A helix-borne tryptophan is the most distinctive residue of this site on the target, a low molecular weight protein tyrosine phosphatase family protein from Betaproteobacteria. The binder is a 76-residue minibinder that meets it with two helices. All structures and binding outcomes here are computed predictions, and none has been measured experimentally.

Target sequence: MPTDLINVLFICGKNRWRSQTAEQMFAGHPDIACASASLSHDVDVAVTGELLEWAELIFVMEPEHKDKLSDRFKDHLRGKRVVCLGILDHYKYMDPALVKLLRIKVPPHLPGGGQVY

Starting binder sequence: MIEEVKREIEETNRMAREAMAKYRGYWRKYKQLKKELGPDDPETKAYKRMAMAEHALYRAYMRRLYQLYQLLEALQ

The predicted pose of the binder on its target:
Amino acid sequence: MPTDLINVLFICGKNRWRSQTAEQMFAGHPDIACASASLSHDVDVAVTGELLEWAELIFVMEPEHKDKLSDRFKDHLRGKRVVCLGILDHYKYMDPALVKLLRIKVPPHLPGGGQVY
Amino acid sequence: MIEEVKREIEETNRMAREAMAKYRGYWRKYKQLKKELGPDDPETKAYKRMAMAEHALYRAYMRRLYQLYQLLEALQ
Repeated sequence: MPTDLINVLFICGKNRWRSQTAEQMFAGHPDIACASASLSHDVDVAVTGELLEWAELIFVMEPEHKDKLSDRFKDHLRGKRVVCLGILDHYKYMDPALVKLLRIKVPPHLPGGGQVY
Repeated sequence: MIEEVKREIEETNRMAREAMAKYRGYWRKYKQLKKELGPDDPETKAYKRMAMAEHALYRAYMRRLYQLYQLLEALQ
């Protein structure tokens, strides 16, 4: 029987270009369902407790994002894998350099060894 | 031309977000029912099908978004 998809959430700080790029890149992955959100309150898709409960694997871009997430949502993160990619806020949406970094850094954490579509 | 493509990007992004929100709602119910009733129960299967249908729709919108961004880049 086919296995259930793994729910993946990509989180950035105020600028969502890194997380939106990751969502676009991995939207077609056969084994995951993914979404993106921001730690800022002034955006169209902010992190919520519901998103964190849904997510089974969480990527943040910078160590301070992990700290902020933990400070604001401690109870929602219990038992969750949170991975910091170490990608700084130097990129616009779908920047080829950003795509290259995400292609290297994300797949090792995904089921099936990380083929990228 | 450019303005129309930008509007289509905004609309398609909204539709993708809506489909993903529906997927998450159906997925949550499916996981609850799977635990309570098992994977072979008809209600469990129904929510799985609804979740997967919304996820398929989300993926279709994401493919269209990629195409629209490529078109926008070519026009600029």

Binder helix 1 runs past the target's tryptophan, W54, while helix 2 reaches target E23, Q24 and Y93. Each step makes substitutions in the parent sequence, meaning the best binder so far.

## Step 1

Upon substituting R17N, Y23W and Y69I, the complex is predicted to form far less readily. In the parent, R17 forms a salt bridge with target D44, Y23 hydrogen-bonds to target N7 and rests against target A33 and W54, and Y69 lies against target Y93. The variant has no reliable pose, and the three effects cannot be separated.

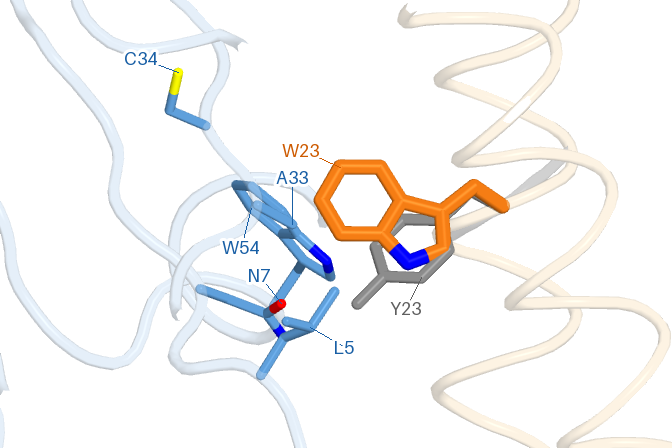
Y23W overlaid on the parent's pose, with the old side chain gray, the new one orange and target L5, N7, A33, C34 and W54 blue. Dashes in these pictures mark polar contacts in a single prediction; some don't hold up in repeat predictions, and the text doesn't count them.

## Step 2

With Y23S in place, the binder appears in the model to fall far short of the parent, and its placement becomes uncertain. This lone substitution shows that the helix 1 tyrosine matters. Serine keeps a hydroxyl but is probably too short to reach target N7 or cover A33 and W54.

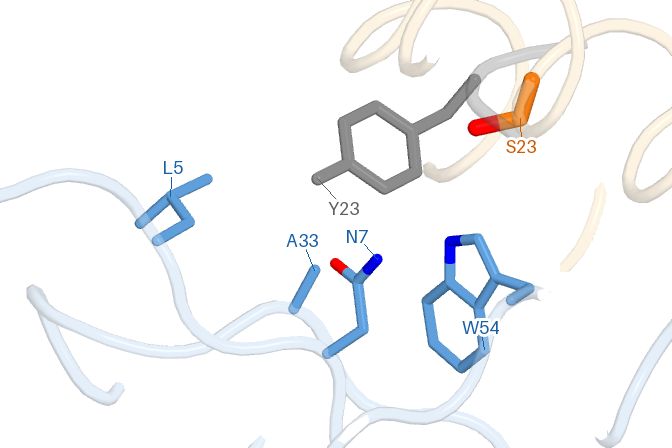
Y23S with target L5, N7, A33 and W54.

## Step 3

For predicted binding, the combination of Y23A, K34L and Y69F is very harmful. No dependable pose emerges. Alanine removes the ring and hydroxyl at position 23, which may be explanation enough, although leucine also removes the helix 1 charge that pairs with target D4. Phenylalanine at 69 cannot be judged separately.

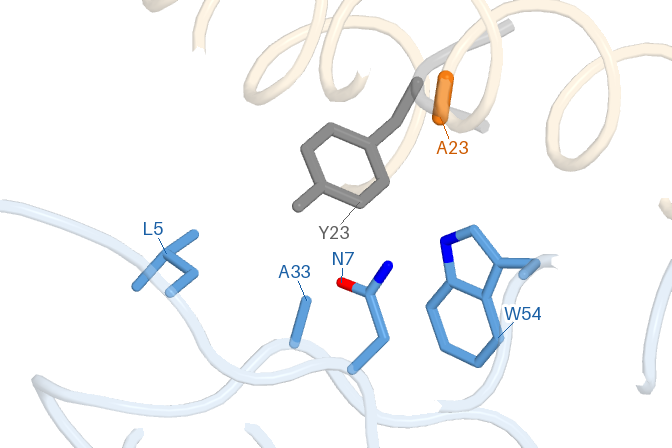
Y23A with target L5, N7, A33 and W54.

## Step 4

Computationally, the binder carrying Y23F and K34A binds much less favorably than the parent, again without a settled pose. Phenylalanine keeps the ring but cannot hydrogen-bond to target N7. The hydroxyl may therefore matter, though alanine simultaneously forfeits the salt bridge to target D4.

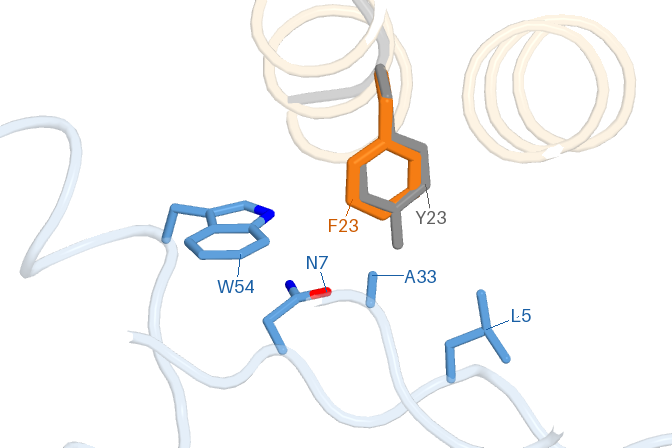
Y23F overlaid on the parent's pose, with target L5, N7, A33 and W54.

## Step 5

The W27F and K34N variant is predicted to bind more weakly than the parent. On helix 1, W27 lies against target N7 and W54, whereas the smaller phenylalanine reaches only N7. N34 makes no lasting contact, and binder K48 on helix 2 also loses its salt bridge to target D4. Losing these charge pairs plausibly contributes.

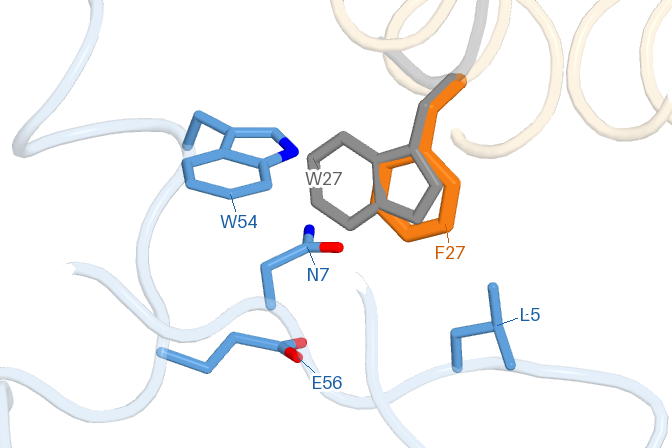
W27F with target L5, N7, W54 and E56.

## Step 6

The sequence containing E10R, K31R and Y66G is predicted to bind the target more tightly, and it becomes the parent. Position 10 has no persistent contact before or after, and R31 gives up the lysine's faint contact with target D4 and E56. On helix 2, Y66 lies against target Q24 and M94, while glycine only grazes Q24.

The contacts do not explain the gain. The added positive charge might suit the acidic site, but no substitution can be credited individually.

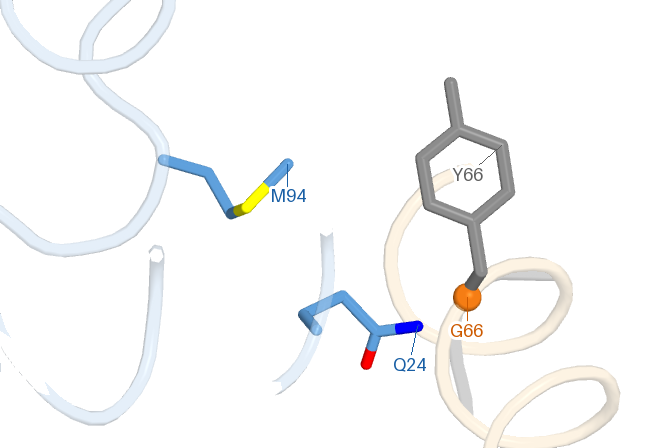
Y66G with target Q24 and M94.

## Step 7

Upon substituting R24N and W27M, the modelled complex forms far less readily and has no well-defined pose. On helix 1, R24 pairs its charged tip with target E50 and lies along L51 and W54. Asparagine has neither the charge nor the reach, and methionine removes the neighboring ring, so both changes could loosen the hold on target W54.

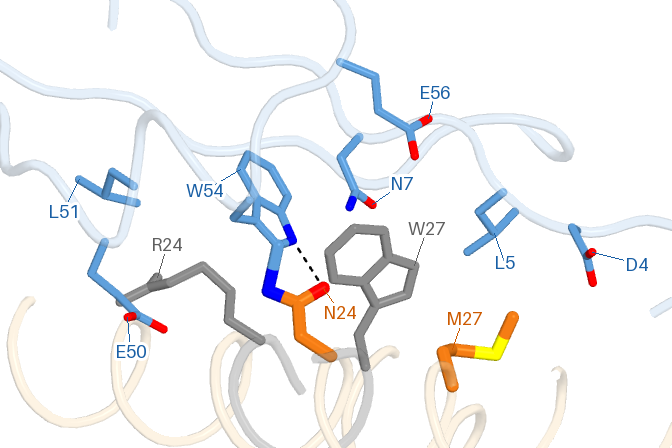
R24N and W27M with target D4, L5, N7, E50, L51, W54 and E56.

## Step 8

With L65K in place, the binder is predicted to outbind the parent, and the substitution is carried forward. The helix 2 leucine only brushes target Q24, while lysine brushes both Q24 and Y93. Such light contacts explain little, but a long, flexible, charged side chain may suit this polar edge better than a hydrophobic one.

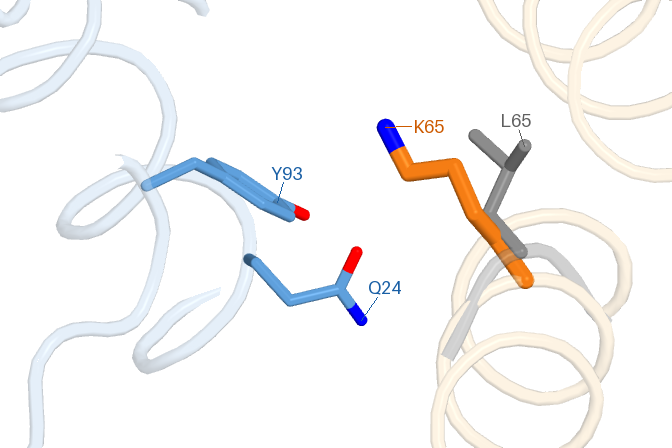
L65K with target Q24 and Y93.

## Step 9

For modelled binding, M62H together with K65Q is strongly detrimental. On helix 2, M62 sits against target E23, Q24 and A27, with a backbone hydrogen bond to Q24. Histidine keeps these neighbors and also hydrogen-bonds to Q24, while Q65 loses the light contact with target Y93. Binder R17 now approaches target R16, a possible repulsion, but the contacts only partly explain so large a loss.

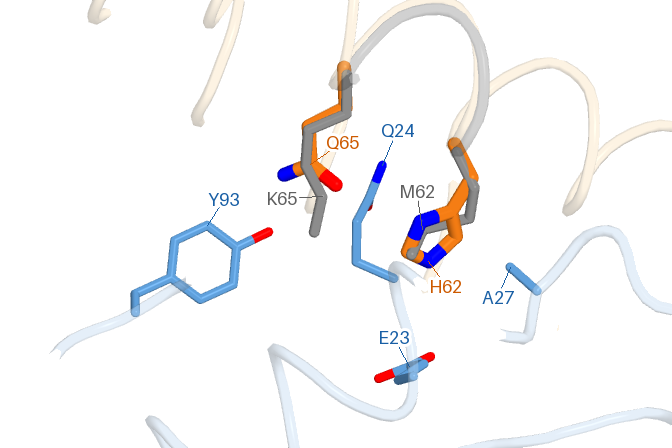
M62H and K65Q with target E23, Q24, A27 and Y93.

## Step 10

Computationally, the binder carrying Y23Q, R28L and H55Y compares very unfavorably with the parent. Q23 hydrogen-bonds to target W54 but loses the tyrosine's packing and its bond to N7. L28 trades a faint contact with target E50 for packing against E53. On helix 2, Y55 retains the histidine's contacts with target L5 and A33 and adds hydrogen bonds to the backbone of A27 and C34.

These additions apparently cannot offset the loss of Y23, and binder R31 also comes near the like-charged target K80.

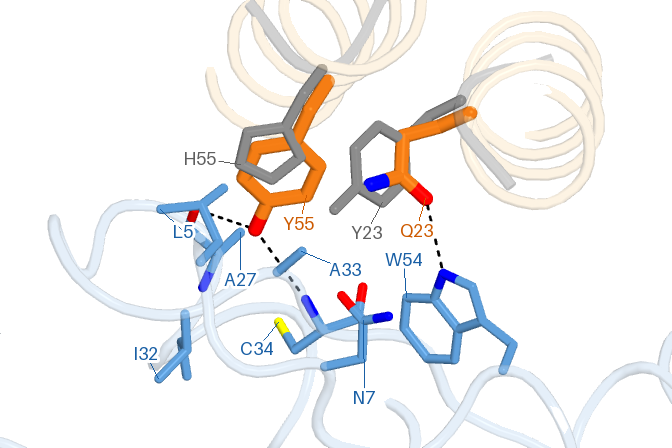
H55Y and Y23Q with target L5, N7, A27, I32, A33, C34 and W54.

## Step 11

The R59A and G66H variant has much weaker predicted binding than the parent. On helix 2, R59 skims target A27, G28 and H29, and alanine skims only A27. H66 adds a faint contact with target M94, and binder Y23 gains packing against target L5. These small shifts leave the drop unexplained.

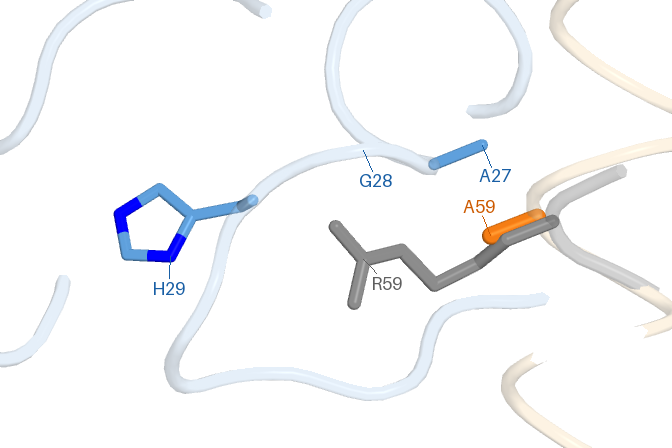
R59A with target A27, G28 and H29.

## Step 12

The sequence containing R28S and K34R binds more loosely in the prediction. R34 preserves the salt bridge to target D4, but S28 loses the arginine's marginal contact with target E50. Binder W27 also slips off target W54, suggesting a small shift of helix 1 that either substitution could cause.

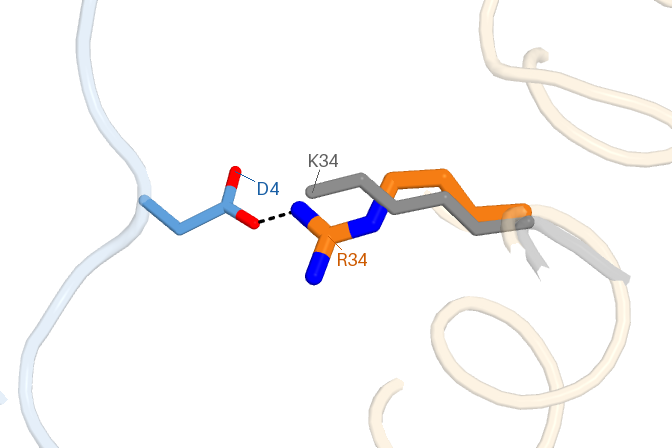
K34R with target D4.

## Step 13

Upon substituting K34P and Y58L, the complex is expected to form far less readily, and no credible pose is found. On helix 2, Y58 rests against target E23 and A27 and hydrogen-bonds to E23 and the C34 backbone. A leucine side chain cannot make those bonds. Proline removes the salt bridge to target D4 and may also distort helix 1.

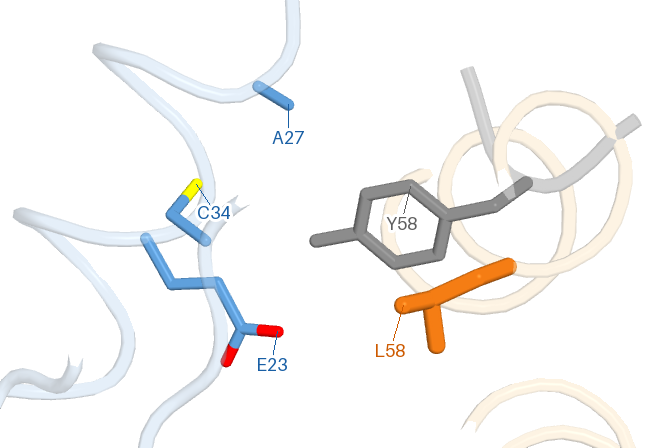
Y58L with target E23, A27 and C34.

## Step 14

With W27D and Y58K in place, the binder appears in the model to outbind the parent, and both substitutions are kept. K58 turns the hydrogen bond with target E23 into a salt bridge and still bonds to the C34 backbone. D27 exchanges packing against target N7 and W54 for a hydrogen bond to N7, and binder R31 gains one to the target L5 backbone.

Neither ring is thus indispensable. Well-matched polar groups seem able to replace them, although the pair's contributions cannot be separated.

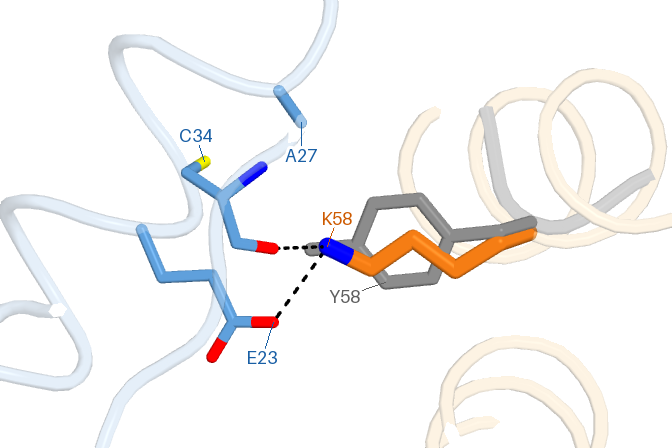
Y58K with target E23, A27 and C34.

## Step 15

For predicted binding, Y23I with R24M is severely harmful. I23 loses the contacts with target N7 and A33 and hardly reaches W54. M24 lies against target E50, L51 and W54 but cannot form a salt bridge. Binder D27 gains packing on target W54, while the distant Y69 loses its contacts with target M94 and the Y93 backbone. Hydrophobic bulk alone seems a poor replacement for these two residues.

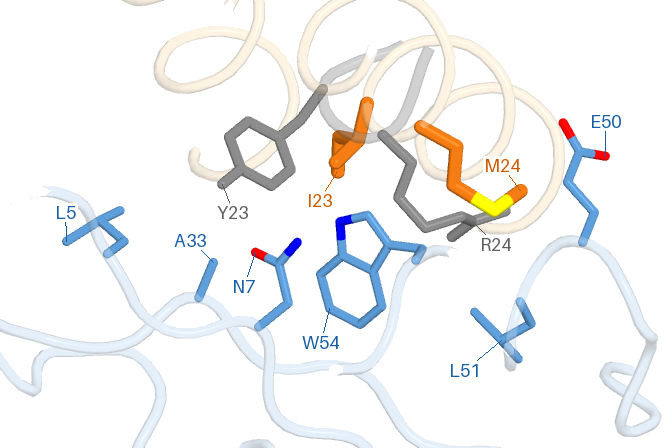
R24M and Y23I with target L5, N7, A33, E50, L51 and W54.

## Step 16

Computationally, the binder carrying M62V and Y69R binds far less favorably than the parent. The shorter valine keeps target Q24 and A27 but no longer reaches E23. R69 still lies against target Y93, yet loses the tyrosine's hydrogen bond to that backbone and its packing on M94. New contacts between binder R59 and target G28 apparently do not compensate.

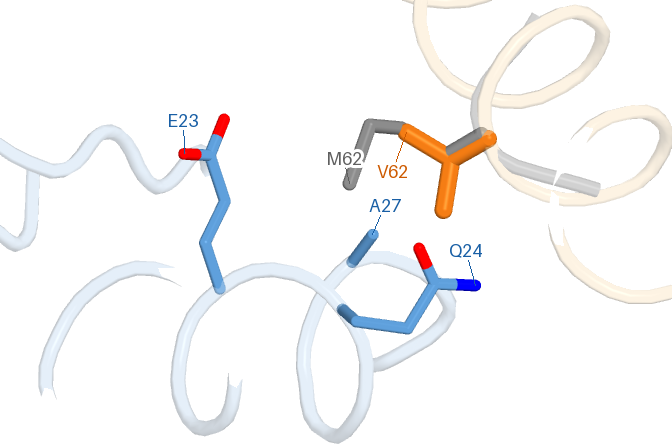
M62V with target E23, Q24 and A27.

## Step 17

The K58Y, M62T and Y69L variant is predicted to bind more weakly than the parent. Y58 regains its earlier contacts at the expense of the salt bridge to target E23. T62 keeps the backbone hydrogen bond to target Q24 but packs only against A27, and L69 retains only packing against target Y93. Binder M20 also leaves target W54. The loss may be shared among these changes.

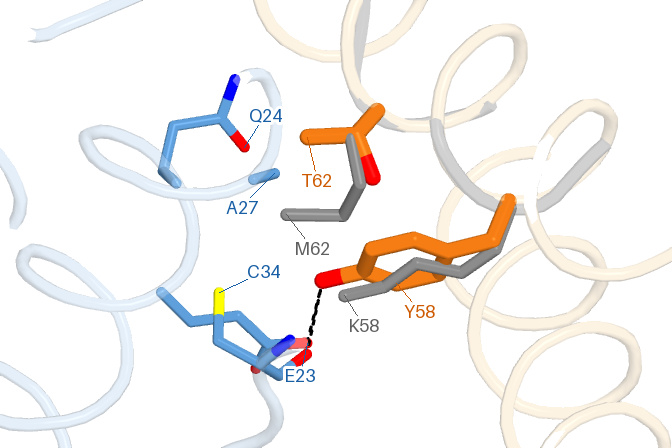
M62T and K58Y with target E23, Q24, A27 and C34.

## Resulting design

The best design is the step 14 sequence, which carries E10R, W27D, K31R, Y58K, L65K and Y66G. It is predicted to bind far better than the starting binder, with a confidently modelled interface.

Final binder sequence: MIEEVKREIRETNRMAREAMAKYRGYDRKYRQLKKELGPDDPETKAYKRMAMAEHALKRAYMRRKGQLYQLLEALQ

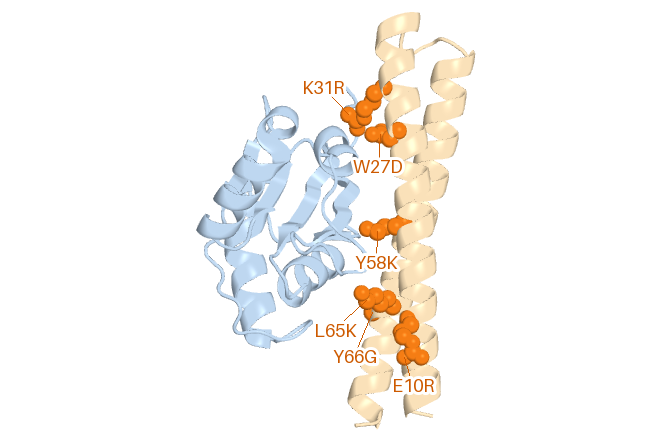
The whole final complex, with the target pale blue, the binder pale orange and side chains that differ from the start as orange spheres.

## What the target favors

On binder helix 1, the predictions favor tyrosine at 23, with its ring against target A33 and W54 and its hydroxyl at N7. Every variant replacing it fares far worse, though only serine is tested alone. Beside it, M20 adds hydrophobic packing, R24 spans target W54 and E50, and position 27 accepts a small hydrogen-bonding partner for target N7.

The predictions also favor positive charges opposite the target's acids: binder R24 and R28 at E50, R31 at E56, K34 and K48 at D4, and K58 at E23. On helix 2, M52 and H55 cover target L5, a long flexible methionine at 62 spans target E23, Q24 and A27, and K65 and Y69 both hydrogen-bond to target Y93. Position 66 needs no large side chain.

Changes to avoid, judging mostly from combined substitutions, are replacing Y23, removing the charge at 24 or 34, placing a purely hydrophobic side chain at 58, and exchanging M62 or Y69 for residues that reach less of the target.